# An antibody Fv against a bacterial RidA family protein

The site on this bacterial RidA family protein posed a mixed chemical problem. Its loops and a short helical stretch placed acidic side chains beside prolines, alanines and phenylalanines, so a binder had to cover nonpolar surface while accommodating nearby charges. Every structure and binding outcome described here was computed, not measured.

Target sequence: MTTRHMPDLGTLDYIPAAAMADLGFSSVVISDGLVFVSGVAPIQGPEFAIVGAGDLGSQCEYVLKVLAGSLESVGSSAREILDITVYLTGTTEIGSKYTEIAPQLAAFVGEDRPTATAVGVTSLFLPEQQIEIRAVAKVSQ

Starting Fv: VH: DVQLQESGPSLVKPSQTLSLTCSVTGDTSNVIPWSWIRKFPGNRLEYMGYVFPSGRTRYNPSLKSRISITRDTSKNQYYLDLNSVTTEDTATYYCANRYIVYWGQGTLVTVSA VL: DIVLTQSPATLSVTPGNSVSLSCRASQSVIRELHWYQQKSHESPRLLIKAASILESGIPSRFSGSGSGTDFTLSINSVETEDFGMYFCQQYYTTSLTFGGGTKLEIK

A model of the two together, with the target as the first chain:
Amino acid sequence: MTTRHMPDLGTLDYIPAAAMADLGFSSVVISDGLVFVSGVAPIQGPEFAIVGAGDLGSQCEYVLKVLAGSLESVGSSAREILDITVYLTGTTEIGSKYTEIAPQLAAFVGEDRPTATAVGVTSLFLPEQQIEIRAVAKVSQ
Amino acid sequence: DVQLQESGPSLVKPSQTLSLTCSVTGDTSNVIPWSWIRKFPGNRLEYMGYVFPSGRTRYNPSLKSRISITRDTSKNQYYLDLNSVTTEDTATYYCANRYIVYWGQGTLVTVSA
Amino acid sequence: DIVLTQSPATLSVTPGNSVSLSCRASQSVIRELHWYQQKSHESPRLLIKAASILESGIPSRFSGSGSGTDFTLSINSVETEDFGMYFCQQYYTTSLTFGGGTKLEIK
């Protein structure tokens, strides 16, 4: 059984549900006990405002908050993440960008570490966006 | 800051086409569609439709056969054409971004013989 | 389409008193609801976004609350410049819709 969710994220005020529909995706899809979370970007509100312009750490912090809220809204959590993909803007130095935010990721996933990929890209959805994180998790028992 | 300004005729005869221009200035994300909204006498608001930067459009089904929204990205302008107007199309017309954080000043268009 | 029902249609208040305006959605819009103020001969002004987030430059006497289907705009200690029309608007579905409005007038 597959379900689709647009979580209520409270004051985080992420991307609007109508905007996700306009762009052709769901925030969260659950199928057979697996939770698929669309790539989370540092975008706030119906104006698509960038969060943390020029500050990778601040962008990462916001992205992880939205990811946590999305997982929790469907009975999952960061502890249930199985796989994480980290997209970073840049054609060089993505290793240094990753190591810059690695403490934030480590604290977020805890000791039950997921499989992971980090990759550099030339651009993301907004011009000032430096990071996007996609996750696959399981529902909590 | 984002600023929107509507322009066009204030009087249109029945059966003609109502044509309006929205000029947008200021910082924009360039990813959000721009929309047209109208307010009837009596204060009812109607969302008319919108256009993506790509040119893709979505229209209110009640207007689908009569409405056209287009854009010229080089001028940062967005256009409304409403065909075959009647006196029931008399309203104040606003442009806005898709999810309506920014509104134009509005322009009253009266449809009368 | 999601129908937004605002009540009351008209609210008379003496300046200095507090008021609450209601917006009810026909189905859940989670928190994706705006509140606007519109004074005579002016364009609408965004007051509250996402049900409860005060827009920059809006006085702190305005606040919003609610989620799902029931939403409230509160004005603490109404001032004379606050009289006018107030309406809600949902942006949860791609068919964006508006409430019918509440007129706030001097008692």

Binder residues are labelled heavy or light and numbered sequentially along each chain, without an antibody numbering scheme. Residues with no chain label belong to the target. Each variant was made from the running best and compared with it.

## The rim near target D8 and F48

The first variant combined heavy I32L, light I30N and light E55M. Heavy I32 had rested against target E47 and F48, light I30 had lain against D8, and light E55 had no stable partner. Judged against the starting design, the combination conferred better predicted binding and became the running best.

Heavy L32 kept only F48, while light N30 stayed against D8 and added a hydrogen bond to the M6 backbone. Light M55 grazed E47, and light K49 now packed against that glutamate. The new hydrogen bond or the removal of an acid near E47 may have helped, but no mutation was tested alone.

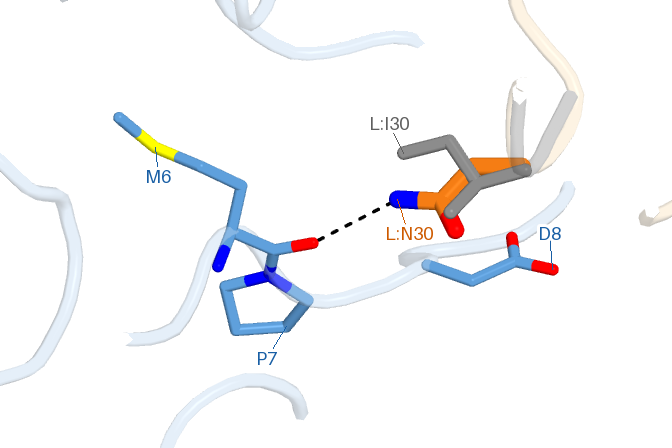
Light I30N beside target M6, P7 and D8, with the old side chain gray, the new one orange and target residues blue. Each close-up shows one of several predicted models, with close polar atoms joined by dashes; the text goes by what most predictions agree on, which may be fewer bonds.

## The heavy chain at target D22

Heavy Y50S shortened a CDR-H2 side chain that had hydrogen-bonded to target D22. Under this mutation, predicted affinity moved upward, and the serine was carried forward. It made no lasting target contact, but heavy R98 now packed against D22 in addition to forming its salt bridge. Removing the ring may have let the arginine settle against the acid.

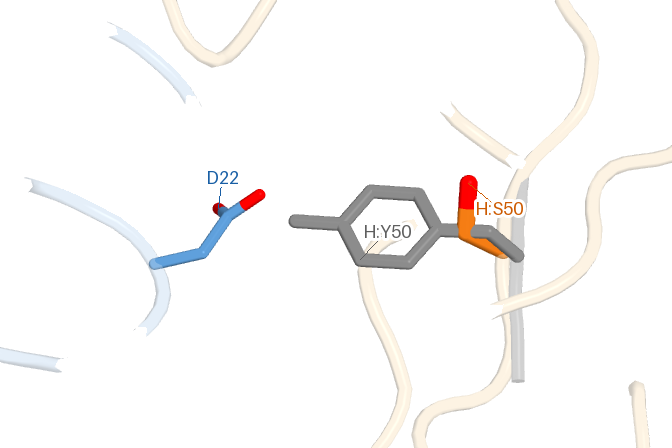
Heavy Y50S near target D22.

Heavy Y99W enlarged a CDR-H3 residue that had touched target A18, A19, P46 and F48 and hydrogen-bonded to D22. Placed in the running best, it seemed unfavorable to modelled binding and was dropped. Tryptophan retained A19, P46 and F48 but lost A18 and the hydrogen bond. Packing of heavy R98 on D22 and heavy Y102 on E47 also disappeared. Tyrosine probably suited this spot because its ring covered nonpolar surface while its hydroxyl reached the acid.

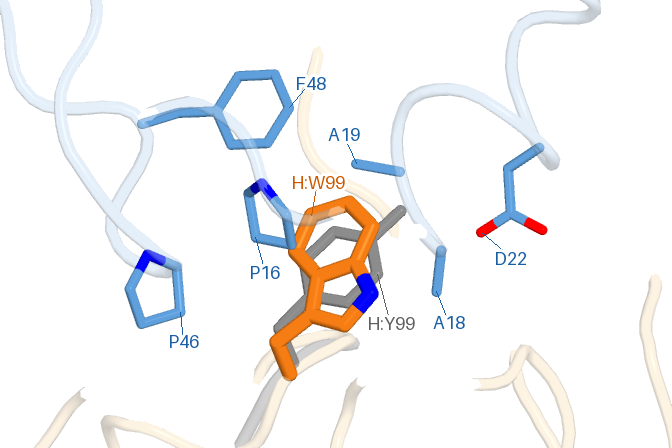
Heavy Y99W among target A18, A19, D22, P46 and F48.

## Around target P16 and P46

Heavy R98K, light Y91V and light T94H came together. Heavy R98 had packed and paired with target D22, light Y91 had spanned P16 and P46, and light T94 had touched A18. The predicted consequence for complex formation was a large loss, and the set was discarded.

Heavy K98 preserved the D22 contacts. Light V91 kept P16 and gained a backbone hydrogen bond with A18, but both it and light H34 lost P46. Light H94 only brushed A18, A21 and D22. Uncovering P46 was a plausible cause, though the mutations were not separated.

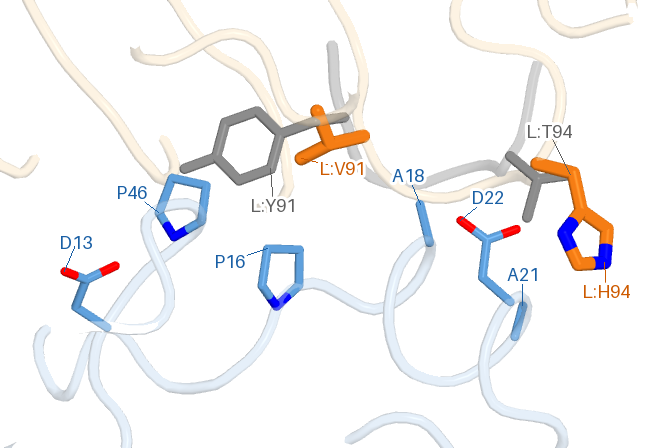
Light Y91V and light T94H with target P16, A18, A21, D22 and P46.

Another variant introduced heavy Y102K, light H34R and light S52R. Heavy Y102 had leaned on target E47 and light H34 on P46, while light S52 had no regular contact. If these mutations were made, the prediction indicated, binding would be severely compromised, so none was kept.

Neither heavy K102 nor light R52 found a steady partner, light R34 scarcely reached P46, and heavy Y99 lost A18. The added positive charges had apparently displaced useful packing without forming salt bridges, despite the acidic site.

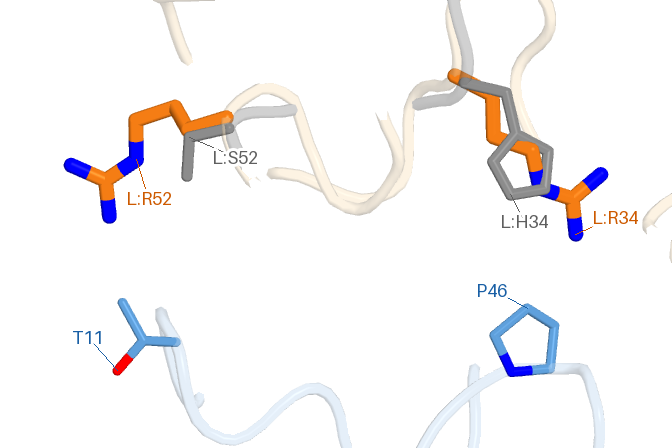
Light H34R and light S52R with target T11 and P46.

Heavy F52Y, heavy N97Q and light E32K were then combined. Heavy F52 had lain against target D22, and heavy N97 had hydrogen-bonded to the P46 backbone. Light E32 had covered P16 and A17 and bonded to the A17 backbone. Compared with the running best, the variant conferred greatly diminished predicted binding and was set aside.

Heavy Y52 added a hydrogen bond to D22, and heavy Q97 kept the bond to P46. Light K32, however, merely skimmed D13, Y14, P16 and A17. Heavy Y102 also left E47, and light N30 lost its bond to M6. Poorer coverage of P16 and A17 may have contributed, but no single mutation could be blamed.

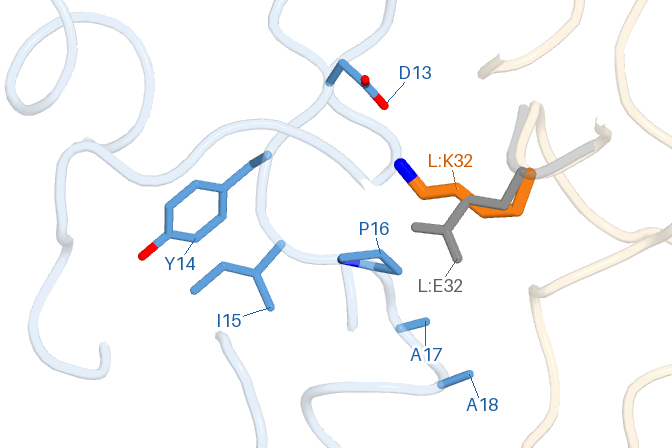
Light E32K beside target D13, Y14, P16 and A17.

## CDR-L3 at target A17 and A18

Light Y92F removed the hydroxyl from a residue that had packed against target A17 and shared a backbone hydrogen bond with A18. Computed affinity hardly moved, and the running best kept its tyrosine. Phenylalanine made the same contacts, suggesting that the hydroxyl contributed little.

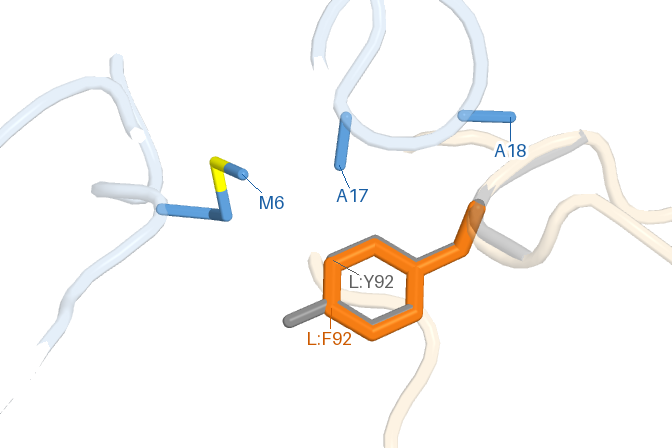
Light Y92F with target M6, A17 and A18.

Light T93Y put a ring where threonine had only grazed target A18. The mutation appeared inconsequential for predicted binding and was not adopted. Tyrosine touched A18 just as faintly, so its extra bulk probably found no surface to cover.

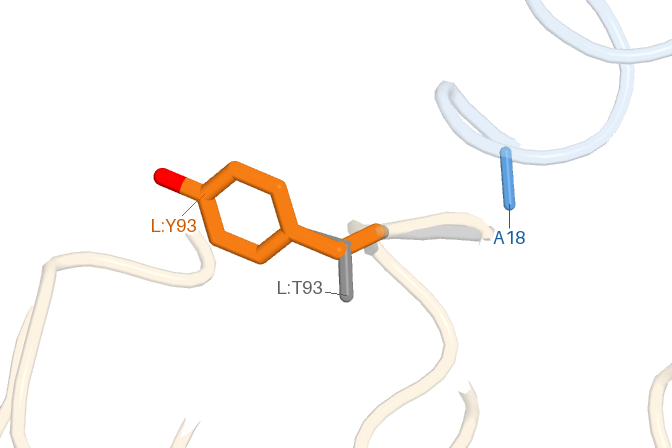
Light T93Y near target A18.

## CDR-H3 at target P46 and E47

Heavy V101R replaced a valine that had sat against target P46 and E47. The modelled result was a loss of binding, and valine stayed. Arginine touched E47 without forming a salt bridge, and both it and light Y91 lost P46. A compact nonpolar side chain seemed to fit beside the proline better than a long charged one.

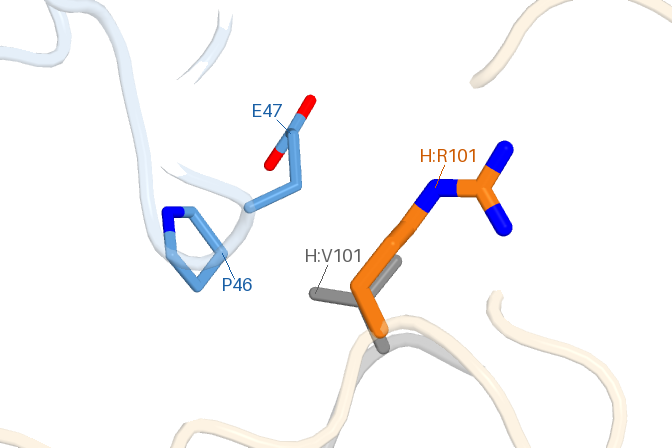
Heavy V101R beside target P46 and E47.

## CDR-L1 and the target's N-terminal loop

Light E32F exchanged the glutamate that had contacted target P16 and A17 and hydrogen-bonded to the A17 backbone. With this mutation, binding was expected to improve, and the variant became the running best.

Phenylalanine gave up the hydrogen bond but reached M6 as well as P16 and A17. Light R31 gained a hydrogen bond to the G10 backbone, light Y91 formed a backbone bond with A18, and light T94 shifted from A18 to A21. A broad, wholly nonpolar ring probably matched this patch of methionine, proline and alanine.

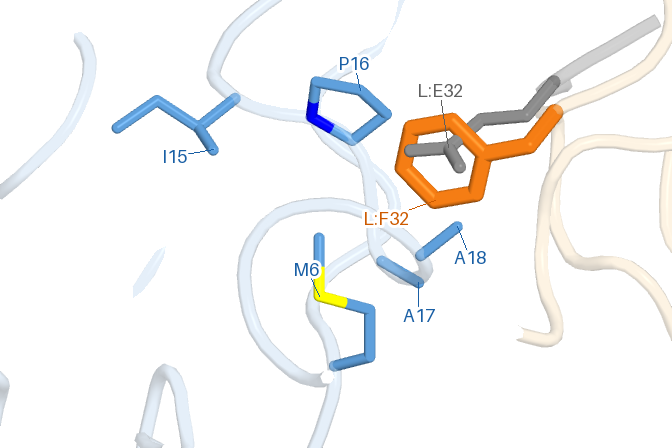
Light E32F among target M6, I15, P16 and A17.

Heavy L32F, heavy R56Y and light F32V were tried together. Heavy L32 had touched target F48, heavy R56 had bonded to the D22 backbone, and light F32 had covered M6, P16 and A17. Relative to the running best, they conferred far weaker predicted binding and were rejected.

Heavy F32 still met F48, but heavy Y56 had no stable contact and light V32 hardly reached P16. Light T94 regained A18, while the bonds from heavy N97 to P46 and light R31 to G10 vanished, along with heavy R98 packing on D22. Valine was probably too short for the patch, although the heavy mutations could also have mattered.

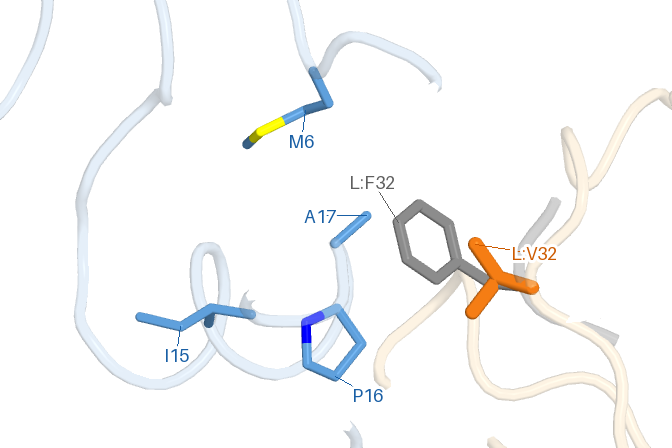
Light F32V with target M6, I15, P16 and A17.

Light F32Y added just a hydroxyl to the ring lying on target M6, P16 and A17. Predicted affinity moved downward, so phenylalanine remained. Tyrosine held P16 and A17 but lost M6, and light R31 lost its bond to G10. Accommodating the polar group may have shifted the ring away from the methionine.

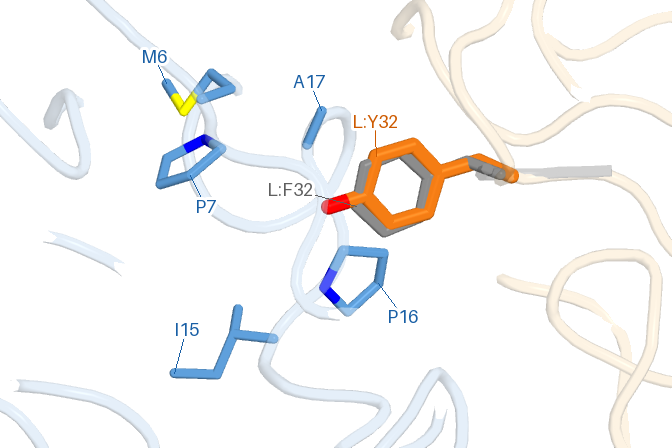
Light F32Y beside target M6, P7, P16 and A17.

## CDR-H1 at target L126 and P127

Heavy S29G removed a side chain that had only brushed target L126 and P127. It seemed to make little difference to computed binding, and serine was retained. Glycine still grazed P127, and the position was probably too peripheral for this change to matter.

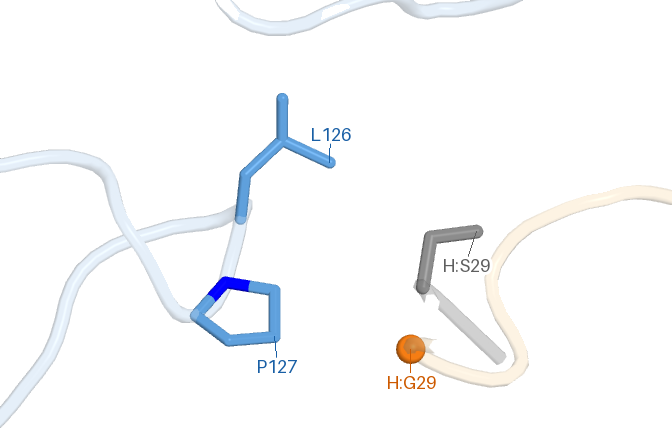
Heavy S29G near target L126 and P127.

## CDR-L1 at target P46

Light H34L replaced the histidine resting on target P46. The predicted effect on binding was a loss, and the mutation was dropped. Leucine made no persistent contact, light K49 no longer packed against P46, and heavy N97 lost its bond to that residue's backbone. Histidine's flat, polar ring may have organized this region in a way that neither leucine nor the earlier arginine reproduced.

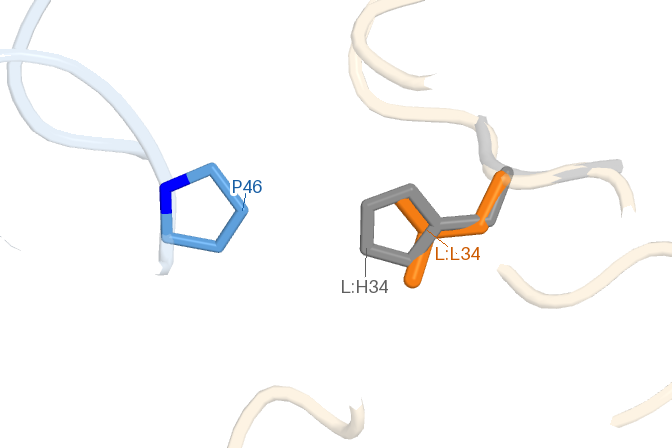
Light H34L beside target P46.

## CDR-H2 and the light-chain loops

Heavy F52R was combined with light R31Y and light F32Y. Heavy F52 had touched target D22, and light F32 had covered M6, P16 and A17. Light R31 had packed against D8 and G10, with a salt bridge to the former and a hydrogen bond to the latter's backbone. Were these mutations made, binding was predicted to suffer greatly, so the running best stood.

Heavy R52 bonded to the D22 backbone, while heavy R56 lost that bond and heavy R98 its packing there. Light Y31 touched D8 and bonded to the L9 backbone, but the salt bridge was gone. Light Y32 kept P16 and A17 and bonded to the A17 backbone, yet lost M6, and light N30 lost its bond to M6 too. Light T94 regained A18. The drop exceeded that for light F32Y alone, suggesting an added cost from the missing salt bridge or the rearrangement at D22.

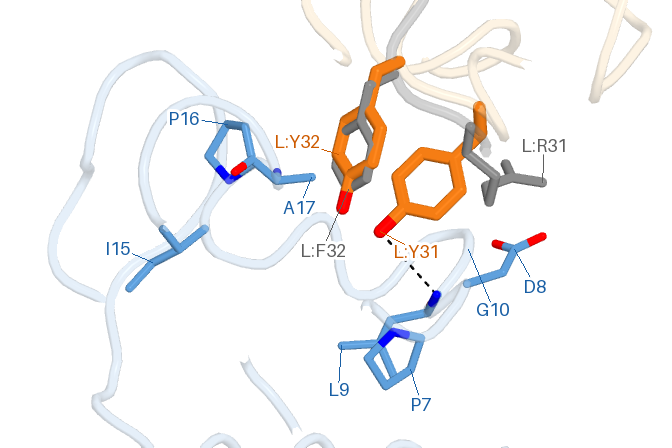
Light F32Y and light R31Y with target D8, L9, G10, P16 and A17.

Heavy L32V, heavy F52Y and light Y92I formed another variant. Heavy L32 had met target F48 and heavy F52 had met D22, while light Y92 had touched M6 and A17 and shared a backbone bond with A18. Against the running best, the set conferred diminished predicted binding and was not kept.

Heavy V32 retained F48, heavy Y52 added a hydrogen bond to D22, and light I92 lost only M6. Elsewhere, heavy N97 lost its bond to P46, and packing by heavy R98 on D22 and heavy Y102 on E47 disappeared. These scattered losses may have outweighed the new bond, but the contacts did not reveal which mutation caused them.

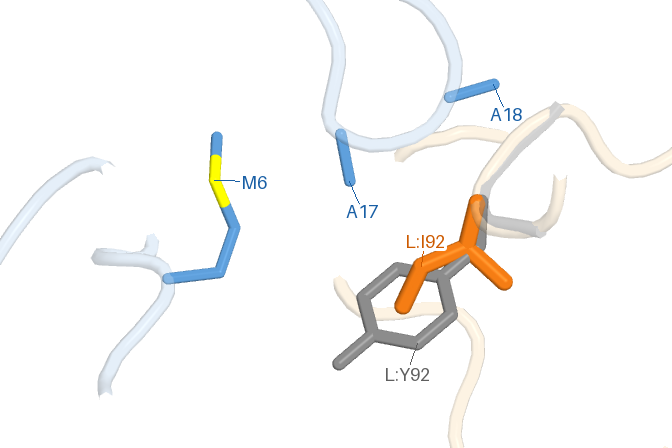
Light Y92I with target M6, A17 and A18.

## The whole interface

The best design overall carried heavy I32L and heavy Y50S with light I30N, light E32F and light E55M. It was predicted to bind far better than the start, and its interface was modelled with confidence.

Final Fv: VH: DVQLQESGPSLVKPSQTLSLTCSVTGDTSNVLPWSWIRKFPGNRLEYMGSVFPSGRTRYNPSLKSRISITRDTSKNQYYLDLNSVTTEDTATYYCANRYIVYWGQGTLVTVSA VL: DIVLTQSPATLSVTPGNSVSLSCRASQSVNRFLHWYQQKSHESPRLLIKAASILMSGIPSRFSGSGSGTDFTLSINSVETEDFGMYFCQQYYTTSLTFGGGTKLEIK

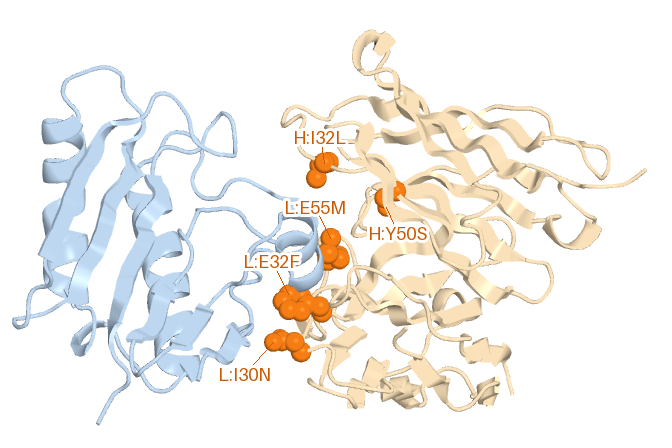
The final complex, with the target pale blue, the binder pale orange and side chains that differ from the start shown as orange spheres.

The predictions favored close-fitting cover over the target's nonpolar patches. Light position 32 did best with phenylalanine across M6, P16 and A17. Around P46, the preferred residues were the rings of light Y91, light H34 and heavy Y99 and the compact heavy V101, with heavy N97 bonding to the backbone and heavy L32 covering nearby F48.

In the favored design, positive charges had specific partners: heavy R98 and heavy R58 paired with D22, light R31 with D8, and light K49 with D13 and E47. Heavy Y99 also offered D22 a hydroxyl, while heavy position 50 did better with a small serine. Light N30 and heavy R56 supplied hydrogen bonds to the target backbone.

Light position 92 accepted tyrosine or phenylalanine, and light 93 and heavy 29 tolerated the changes tried. The predictions argued against long basic side chains beside P46, tryptophan at heavy 99, leucine at light 34 and a hydroxyl on the ring at light 32. Lysine and valine at light 32 also looked unfavorable, though each was tested only alongside other mutations.